Researcher: The target is a GIY-YIG domain-containing protein from Elizabethkingia, possibly just one domain of it: MKLVSGIYIFYCSVTKDVFIDASVIVRQKIKHHIRMLKAGAHSNKELQDLYNTYGAATIHFEIVDRSEEQFHAEKLKEIQEELKAKKL

The starting binder is an antibody Fv: VH: QVQLQQSGPRLVRPSQTLSLTCAISGDSRGSLSVAWSWIRQSPSRGLEWLGRTYYKSSWQNDYAVSVKSRITVNPDTSRNQFTLQLNSVTPEDTALYYCARSYILLMSLYEGPFKYWGQGTLVTVSS VL: QSALTQPASVSGSPGQSITISCTGTSSNIGGQDYVNWYQQHPDKAPKVLLYENKPATSGVSSRFSGSKSGNTASLTISGLQAEDQADYHCSSYASGNTVVFGGGTKLTVL

Predicted starting complex, target first:
Amino acid sequence: MKLVSGIYIFYCSVTKDVFIDASVIVRQKIKHHIRMLKAGAHSNKELQDLYNTYGAATIHFEIVDRSEEQFHAEKLKEIQEELKAKKL
Amino acid sequence: QVQLQQSGPRLVRPSQTLSLTCAISGDSRGSLSVAWSWIRQSPSRGLEWLGRTYYKSSWQNDYAVSVKSRITVNPDTSRNQFTLQLNSVTPEDTALYYCARSYILLMSLYEGPFKYWGQGTLVTVSS
Amino acid sequence: QSALTQPASVSGSPGQSITISCTGTSSNIGGQDYVNWYQQHPDKAPKVLLYENKPATSGVSSRFSGSKSGNTASLTISGLQAEDQADYHCSSYASGNTVVFGGGTKLTVL
Repeated sequence: MKLVSGIYIFYCSVTKDVFIDASVIVRQKIKHHIRMLKAGAHSNKELQDLYNTYGAATIHFEIVDRSEEQFHAEKLKEIQEELKAKKL
Repeated sequence: QVQLQQSGPRLVRPSQTLSLTCAISGDSRGSLSVAWSWIRQSPSRGLEWLGRTYYKSSWQNDYAVSVKSRITVNPDTSRNQFTLQLNSVTPEDTALYYCARSYILLMSLYEGPFKYWGQGTLVTVSS
Repeated sequence: QSALTQPASVSGSPGQSITISCTGTSSNIGGQDYVNWYQQHPDKAPKVLLYENKPATSGVSSRFSGSKSGNTASLTISGLQAEDQADYHCSSYASGNTVVFGGGTKLTVL
């Protein structure tokens, strides 16, 4: 599996709530979030509530930027503001 | 900061192809889930969205019905650019042309607002 | 003809509130939760004002607000100021994965 460094989001297509984070191992982080949501054990309670309320089919994820770790703080701030995103 | 810089001819003769280029600088090249659009403005029609391109498994295009038969929007990732080609122009295509960027959420195709705009290129179509 | 209908012009005095309407159809505004609004000063590119009925950036005053009912959206500017004199454009996502704009409204501050 290729390592992907950058910015990723989870979002609910019903409420349009967006949750954002950065990682040097984005694909592994996304898989972890999905496992925790399925188990009902995700640390972000708002995201877990959306998942439980509206169902898995309404929760999507995307990689929205690919960048090296040194740029993550700057890009996370920019993209978070643009998308009105909450931290994961 | 993302900047869009336009270039292209300002005079085009009827029946020819209008071609404009939008060069992208800043951090936008690392951004996925973005759409690049062309929008034109004239006194009689106001702002008119022409079309966009975005990447989802391959490059995709959506075009306004009014120009769909004549328009092509192409990315050029090696030069950090995207282009507009509008074929068979008439004087009614005279307008101020803008390129613009927005976020697009690819699973829903929901597009956010046009936050970044080029400087505009006034194109006159006349003999 | 523009897909979305806006008044050609509106006017107000400093300190007043004004509202600019934007009317479409079920295939655009009626199918969306909100519209986007852009401000355009002379010889400048449009600048996004509202996204999802709220200021699009922290630099946009809370004097600007949006609402939508059915096929009609409204931009309200409260506490009108001289620098608000500009053209205002609404836009909406439309069927067929397209975007449509209003014809624009010239706001004059008297």

Where do they meet?

Modeller: The structures and outcomes here are all computed, with nothing measured. Numbering runs sequentially along each chain instead of following an antibody scheme.

The site spans strands, a helical face and adjoining loops. Heavy-chain CDR-H1 lies along the target strand from E62 to R66. Heavy-chain CDR-H3 reaches target Y11, H60 and E62 on the strands and E78, I79, E82 and L83 on the helical face. The light chain meets target K16 and K84. Each mutant is compared with the parent, meaning the best design up to that point.

Researcher: What does heavy-chain Y to V at position 103, in CDR-H3, do?

Modeller: The mutant is predicted to bind more weakly, so Y103 stays. The tyrosine rests against target I79, E82 and L83, whereas the valine mutant cannot be placed reliably. Valine is hydrophobic, but probably too short to cover that helical patch.

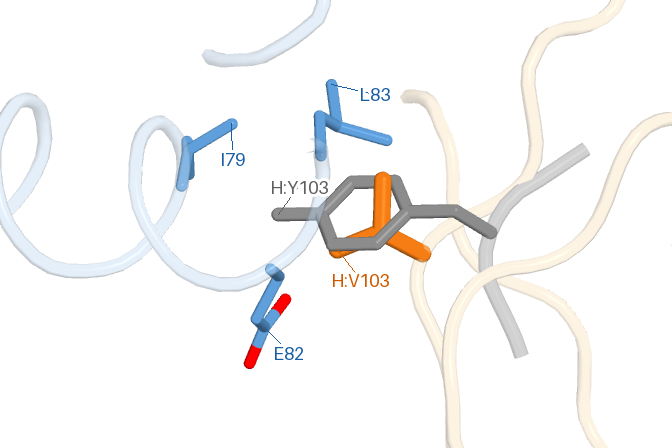
Heavy-chain Y to V at position 103, with the old side chain gray, the new one orange, and target I79, E82 and L83 blue. The close-ups each come from a single predicted structure, whose polar contacts are dashed; the text goes by what most predictions agree on, which may be fewer bonds.

Researcher: And heavy-chain G to D at position 30, in CDR-H1?

Modeller: Predicted binding is about the same, and the parent is kept. Glycine makes a backbone-to-backbone hydrogen bond with target R66, while aspartate only grazes D65 and R66. Elsewhere, light-chain Y51 and K54 gain contact with target L83 and K84 respectively, and light-chain D33 loses its salt bridge to target K16. The gains and losses may cancel.

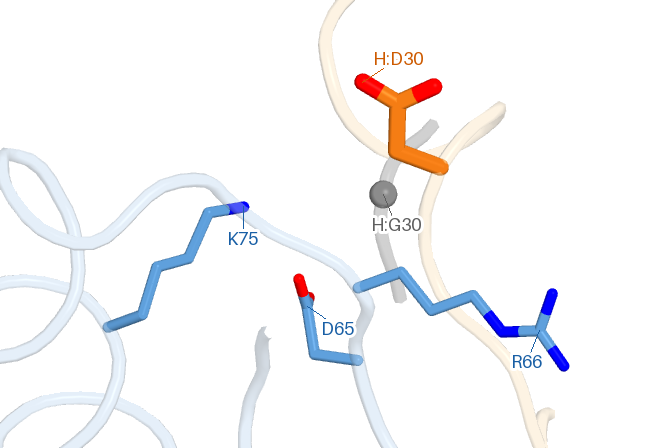
Heavy-chain G to D at position 30, with target D65, R66 and K75.

Researcher: How does heavy-chain L to Y at position 106, in CDR-H3, fare?

Modeller: It underperforms in silico and is set aside. The backbone of L106 hydrogen-bonds to target E62, and with tyrosine the binding arrangement becomes uncertain. A backbone bond needs no particular side chain, but a bulky ring might keep the loop from settling where that bond can form.

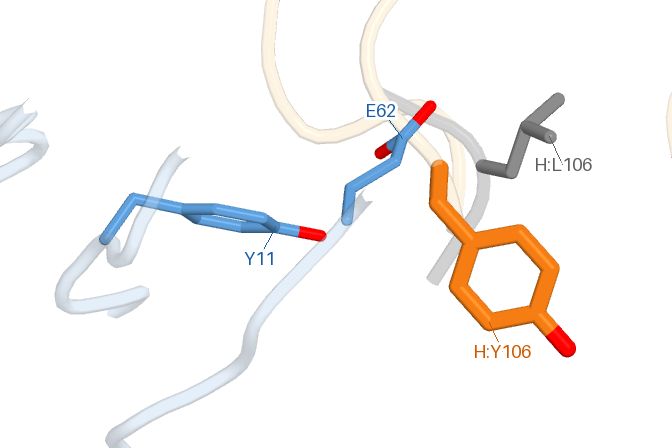
Heavy-chain L to Y at position 106, with target Y11 and E62.

Researcher: What about heavy-chain L to H at position 32, in CDR-H1?

Modeller: That mutant is inferior by the score, so leucine remains. L32 nestles against target I63, V64 and R66 and pairs its backbone with that of V64. Histidine gives no dependable structure to inspect, though a flat, polar ring plausibly suits this largely nonpolar contact less well.

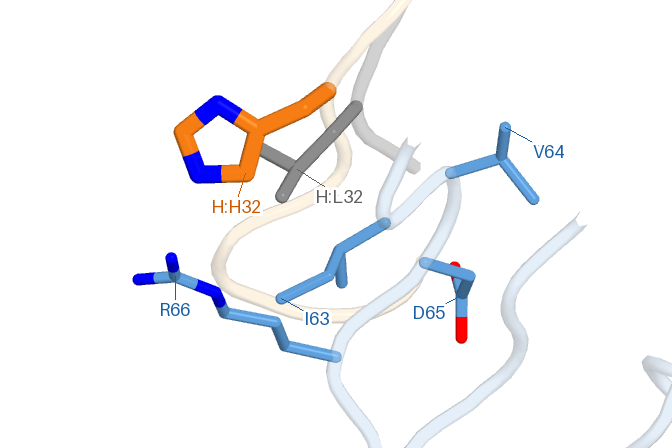
Heavy-chain L to H at position 32, with target I63, V64, D65 and R66.

Researcher: What comes of heavy-chain S to T at position 108, in CDR-H3?

Modeller: The modelled interface improves, and this mutant becomes the parent. Serine only brushes target Y11, while threonine sits against target S13. It keeps the hydroxyl and adds a methyl group, which may fill a little space beside that target loop. Light-chain Y51 also gains contact with target L83, and the salt bridge from light-chain D33 to target K16 is lost, so the effect may not be purely local.

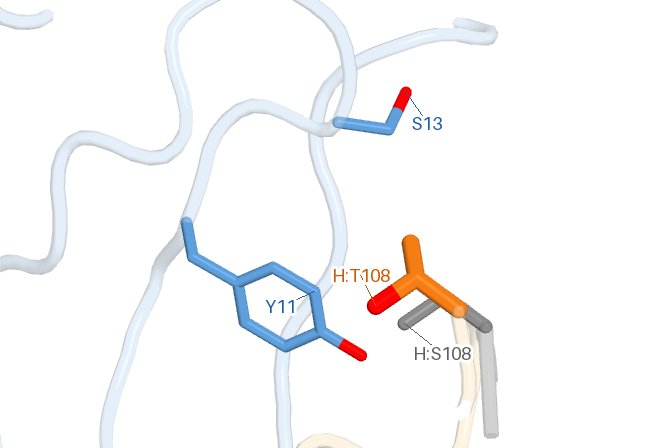
Heavy-chain S to T at position 108, with target Y11 and S13.

Researcher: And heavy-chain S to R at position 33, in CDR-H1?

Modeller: Predicted binding is far weaker, and serine is retained. S33 hydrogen-bonds to target E62 and lies against V64. Arginine could in principle pair with the glutamate, yet the mutant has no trustworthy placement. The likely reason is space: a complementary charge is little use if the side chain cannot fit.

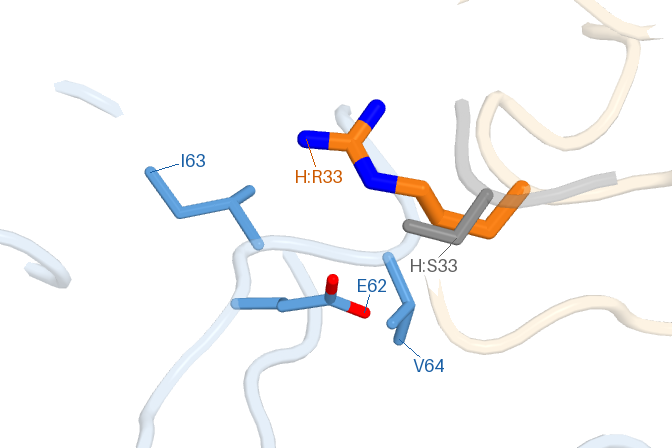
Heavy-chain S to R at position 33, with target E62, I63 and V64.

Researcher: What happens with heavy-chain Y to A at position 110, in CDR-H3?

Modeller: It underperforms badly in silico, leaving the parent unchanged. Y110 makes only glancing contact with target K16, and the alanine complex is too uncertain to read. So little contact does not explain so large a loss. The tyrosine might support the shape of the loop.

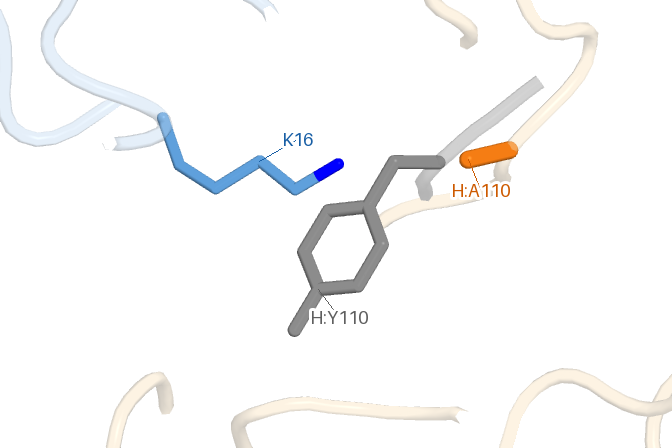
Heavy-chain Y to A at position 110, with target K16.

Researcher: How about heavy-chain L to I at position 105, in the same loop?

Modeller: The modelled interface deteriorates, so L105 stays. Leucine leans on target Y11, and isoleucine reaches both I9 and Y11. However, heavy-chain M107 loses a backbone hydrogen bond to target Y11, and heavy-chain T108 shifts from target S13 to Y11. Isoleucine branches closer to the backbone, which may nudge the loop and cost more than the added contact returns.

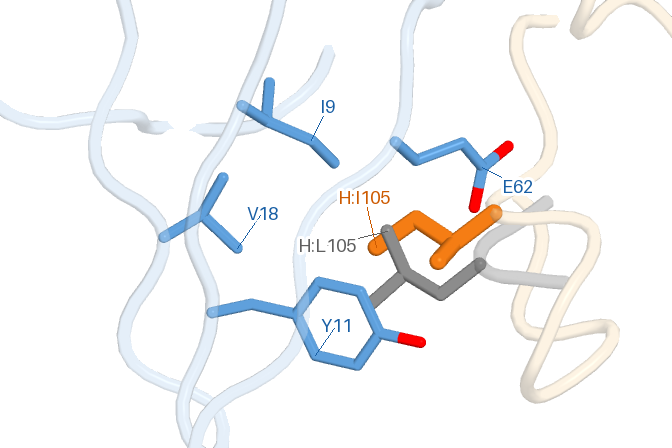
Heavy-chain L to I at position 105, with target I9, Y11, V18 and E62.

Researcher: What does light-chain E to M at position 52, in CDR-L2, do?

Modeller: This mutant is predicted to bind more tightly and takes over as parent. Glutamate skims target K84 and methionine skims K16, so direct contacts explain little. Heavy-chain P113 now meets target E82 and light-chain Y34 meets target K16. Meanwhile, heavy-chain M107 loses its backbone hydrogen bond to target E62, and light-chain Y51 leaves target L83. A flexible, uncharged side chain may let the neighbouring loops settle more favourably.

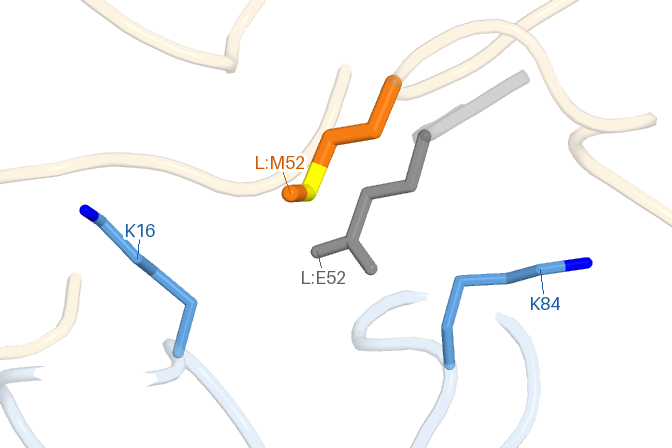
Light-chain E to M at position 52, with target K16 and K84.

Researcher: And heavy-chain L to F at position 32?

Modeller: Predicted binding is weaker, and the mutation is dropped. Phenylalanine contacts target I79 in place of leucine's hold on I63, V64 and R66. The backbone bond to V64 goes, as do the bond from heavy-chain G30 to target R66 and the contacts of heavy-chain S33 with target E62 and V64. Taken with histidine, this suggests that leucine's shape matters, since neither a polar nor a nonpolar ring replaces it.

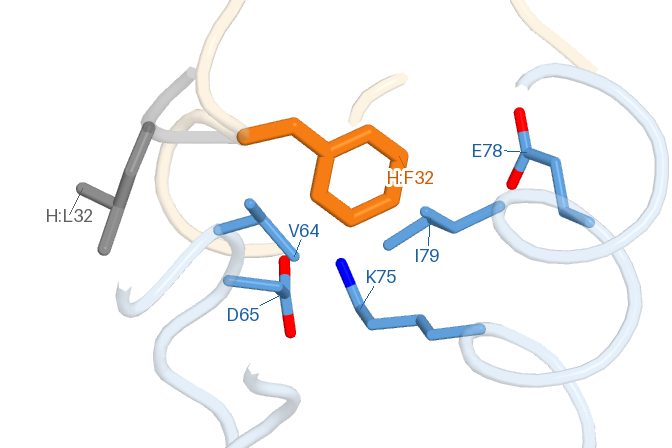
Heavy-chain L to F at position 32, with the old binder laid onto the new pose beside target V64, D65, K75, E78 and I79.

Researcher: How does heavy-chain K to H at position 115, in CDR-H3, compare?

Modeller: It is superior by the score and is carried forward. K115 forms a salt bridge with target E82 in the starting design, but in this parent it simply rests against that residue, as histidine does too. Light-chain Y51 regains target L83, while heavy-chain P113 loses target E82. With the bridge already absent, giving up the charge may cost little, though the contacts do not clearly account for the gain.

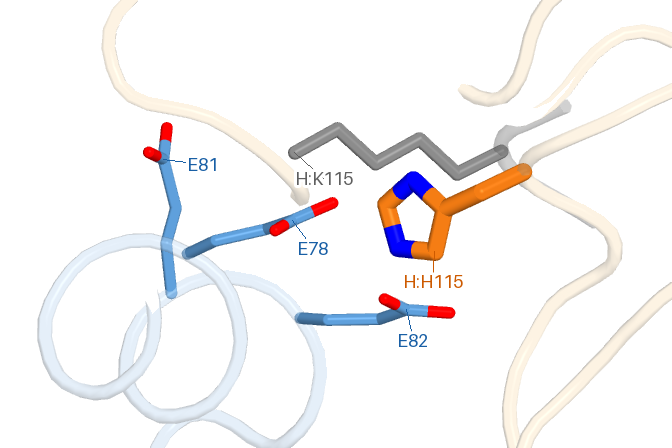
Heavy-chain K to H at position 115, with target E78, E81 and E82.

Researcher: What about light-chain T to P at position 57, in CDR-L2?

Modeller: The mutant underperforms in silico, so threonine is kept. T57 lies against target E81, whereas proline makes only marginal contact with E81 and K84. Proline restricts the backbone and removes its amide hydrogen, which may stop this loop from fitting closely to the end of the helix.

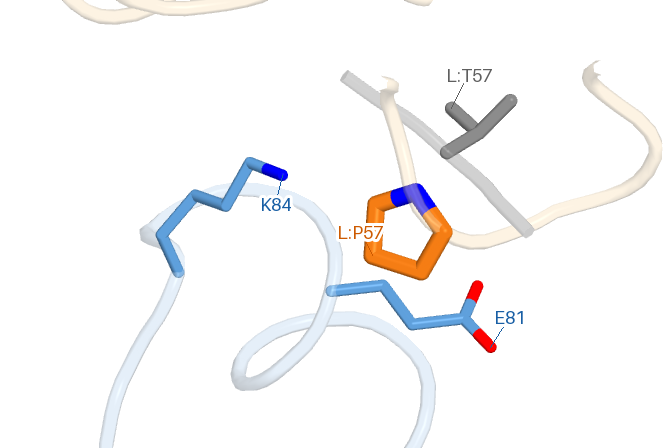
Light-chain T to P at position 57, with target E81 and K84.

Researcher: And heavy-chain Y to N at position 103?

Modeller: It is predicted to bind much more weakly, and the parent stands. Tyrosine still covers target I79, E82 and L83, while asparagine leaves the complex without a reliable arrangement. Both valine and asparagine lack the broad ring. Asparagine is also polar, which may explain its larger loss, although the two mutants have different parents.

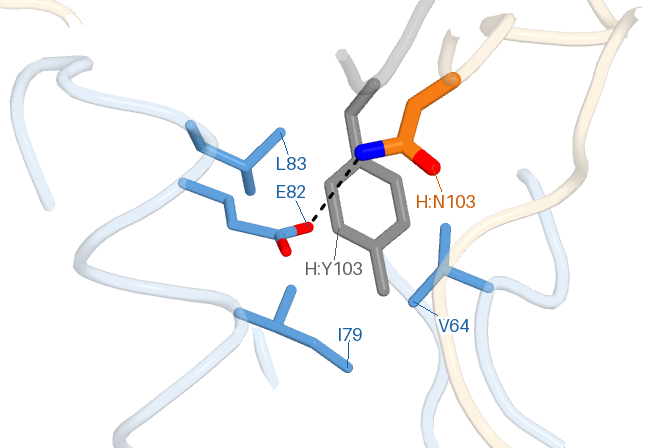
Heavy-chain Y to N at position 103, with target V64, I79, E82 and L83.

Researcher: What follows from heavy-chain G to F at position 112, in CDR-H3?

Modeller: Predicted binding is stronger, making this the new parent. Glycine has no consistent contact with the target, but phenylalanine reaches target L83. Covering that leucine with a nonpolar ring apparently outweighs two losses: the hydrogen bond from heavy-chain S31 to target D65, and light-chain Y51's own contact with L83.

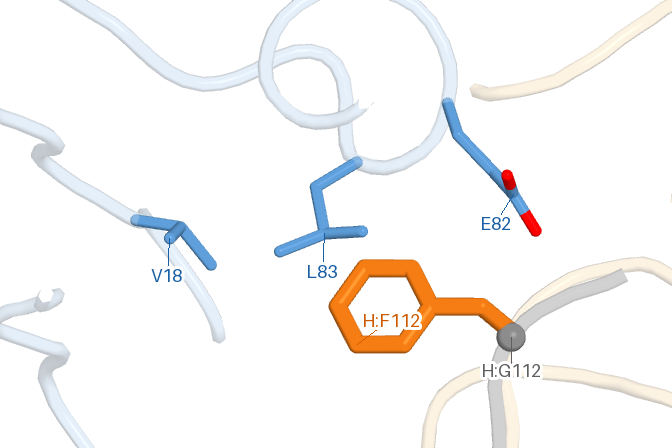
Heavy-chain G to F at position 112, with target V18, E82 and L83.

Researcher: How does heavy-chain Y to R at position 110 fare?

Modeller: It is about level by the score, so Y110 stays. In this parent tyrosine lies against target K16. Arginine keeps that contact and adds a hydrogen bond to the K16 backbone. Heavy-chain D27 gains a backbone hydrogen bond to target K75, but heavy-chain L106 and T108 lose their packing against target E62 and S13 respectively. Set beside alanine, this suggests that the position needs a large side chain, not necessarily an aromatic one.

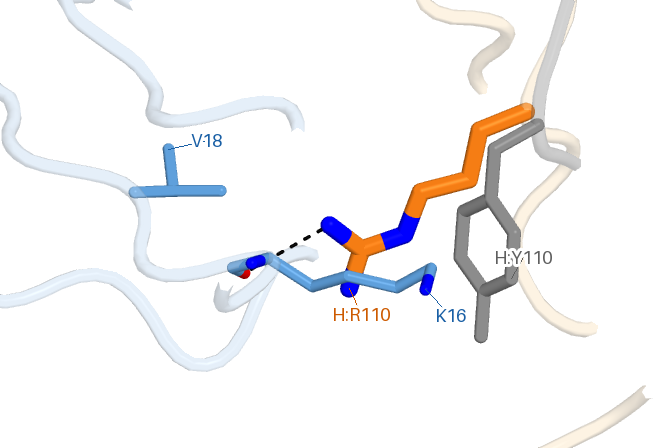
Heavy-chain Y to R at position 110, with target K16 and V18.

Researcher: Which design ranks highest overall?

Modeller: The best of the series is: VH: QVQLQQSGPRLVRPSQTLSLTCAISGDSRGSLSVAWSWIRQSPSRGLEWLGRTYYKSSWQNDYAVSVKSRITVNPDTSRNQFTLQLNSVTPEDTALYYCARSYILLMTLYEFPFHYWGQGTLVTVSS VL: QSALTQPASVSGSPGQSITISCTGTSSNIGGQDYVNWYQQHPDKAPKVLLYMNKPATSGVSSRFSGSKSGNTASLTISGLQAEDQADYHCSSYASGNTVVFGGGTKLTVL

It carries heavy-chain S to T at position 108, G to F at position 112 and K to H at position 115, plus light-chain E to M at position 52. Its predicted binding is far stronger than that of the starting design, and its interface is modelled with confidence.

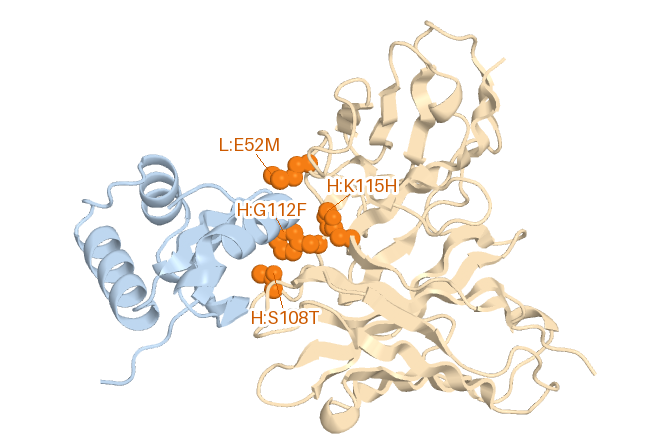
The whole final complex, with the target pale blue, the binder pale orange and the side chains that differ from the start as orange spheres.

Researcher: So what does this target want from a binder?

Modeller: Along the strands, the predictions favor a close fit that preserves backbone hydrogen bonds. That means leucine at heavy-chain 32 against target I63, V64 and R66, and a small hydrogen-bonding residue at heavy-chain 33 facing target E62. Heavy-chain L105, L106 and M107 hold target Y11, H60 and E62, with threonine at 108 beside target S13 and a large side chain at 110 along target K16.

On the helical face, they favor aromatic rings at heavy-chain 103 and 112, which together cover target I79, E82 and L83, and histidine at heavy-chain 115 against E82. At the edge, they prefer methionine at light-chain 52, which meets target K84 in the final design, and threonine at light-chain 57 against target E81.

The predictions argue against shrinking heavy-chain 103 or 110, placing rings at heavy-chain 32 or 106, or using arginine at heavy-chain 33, isoleucine at heavy-chain 105 or proline at light-chain 57.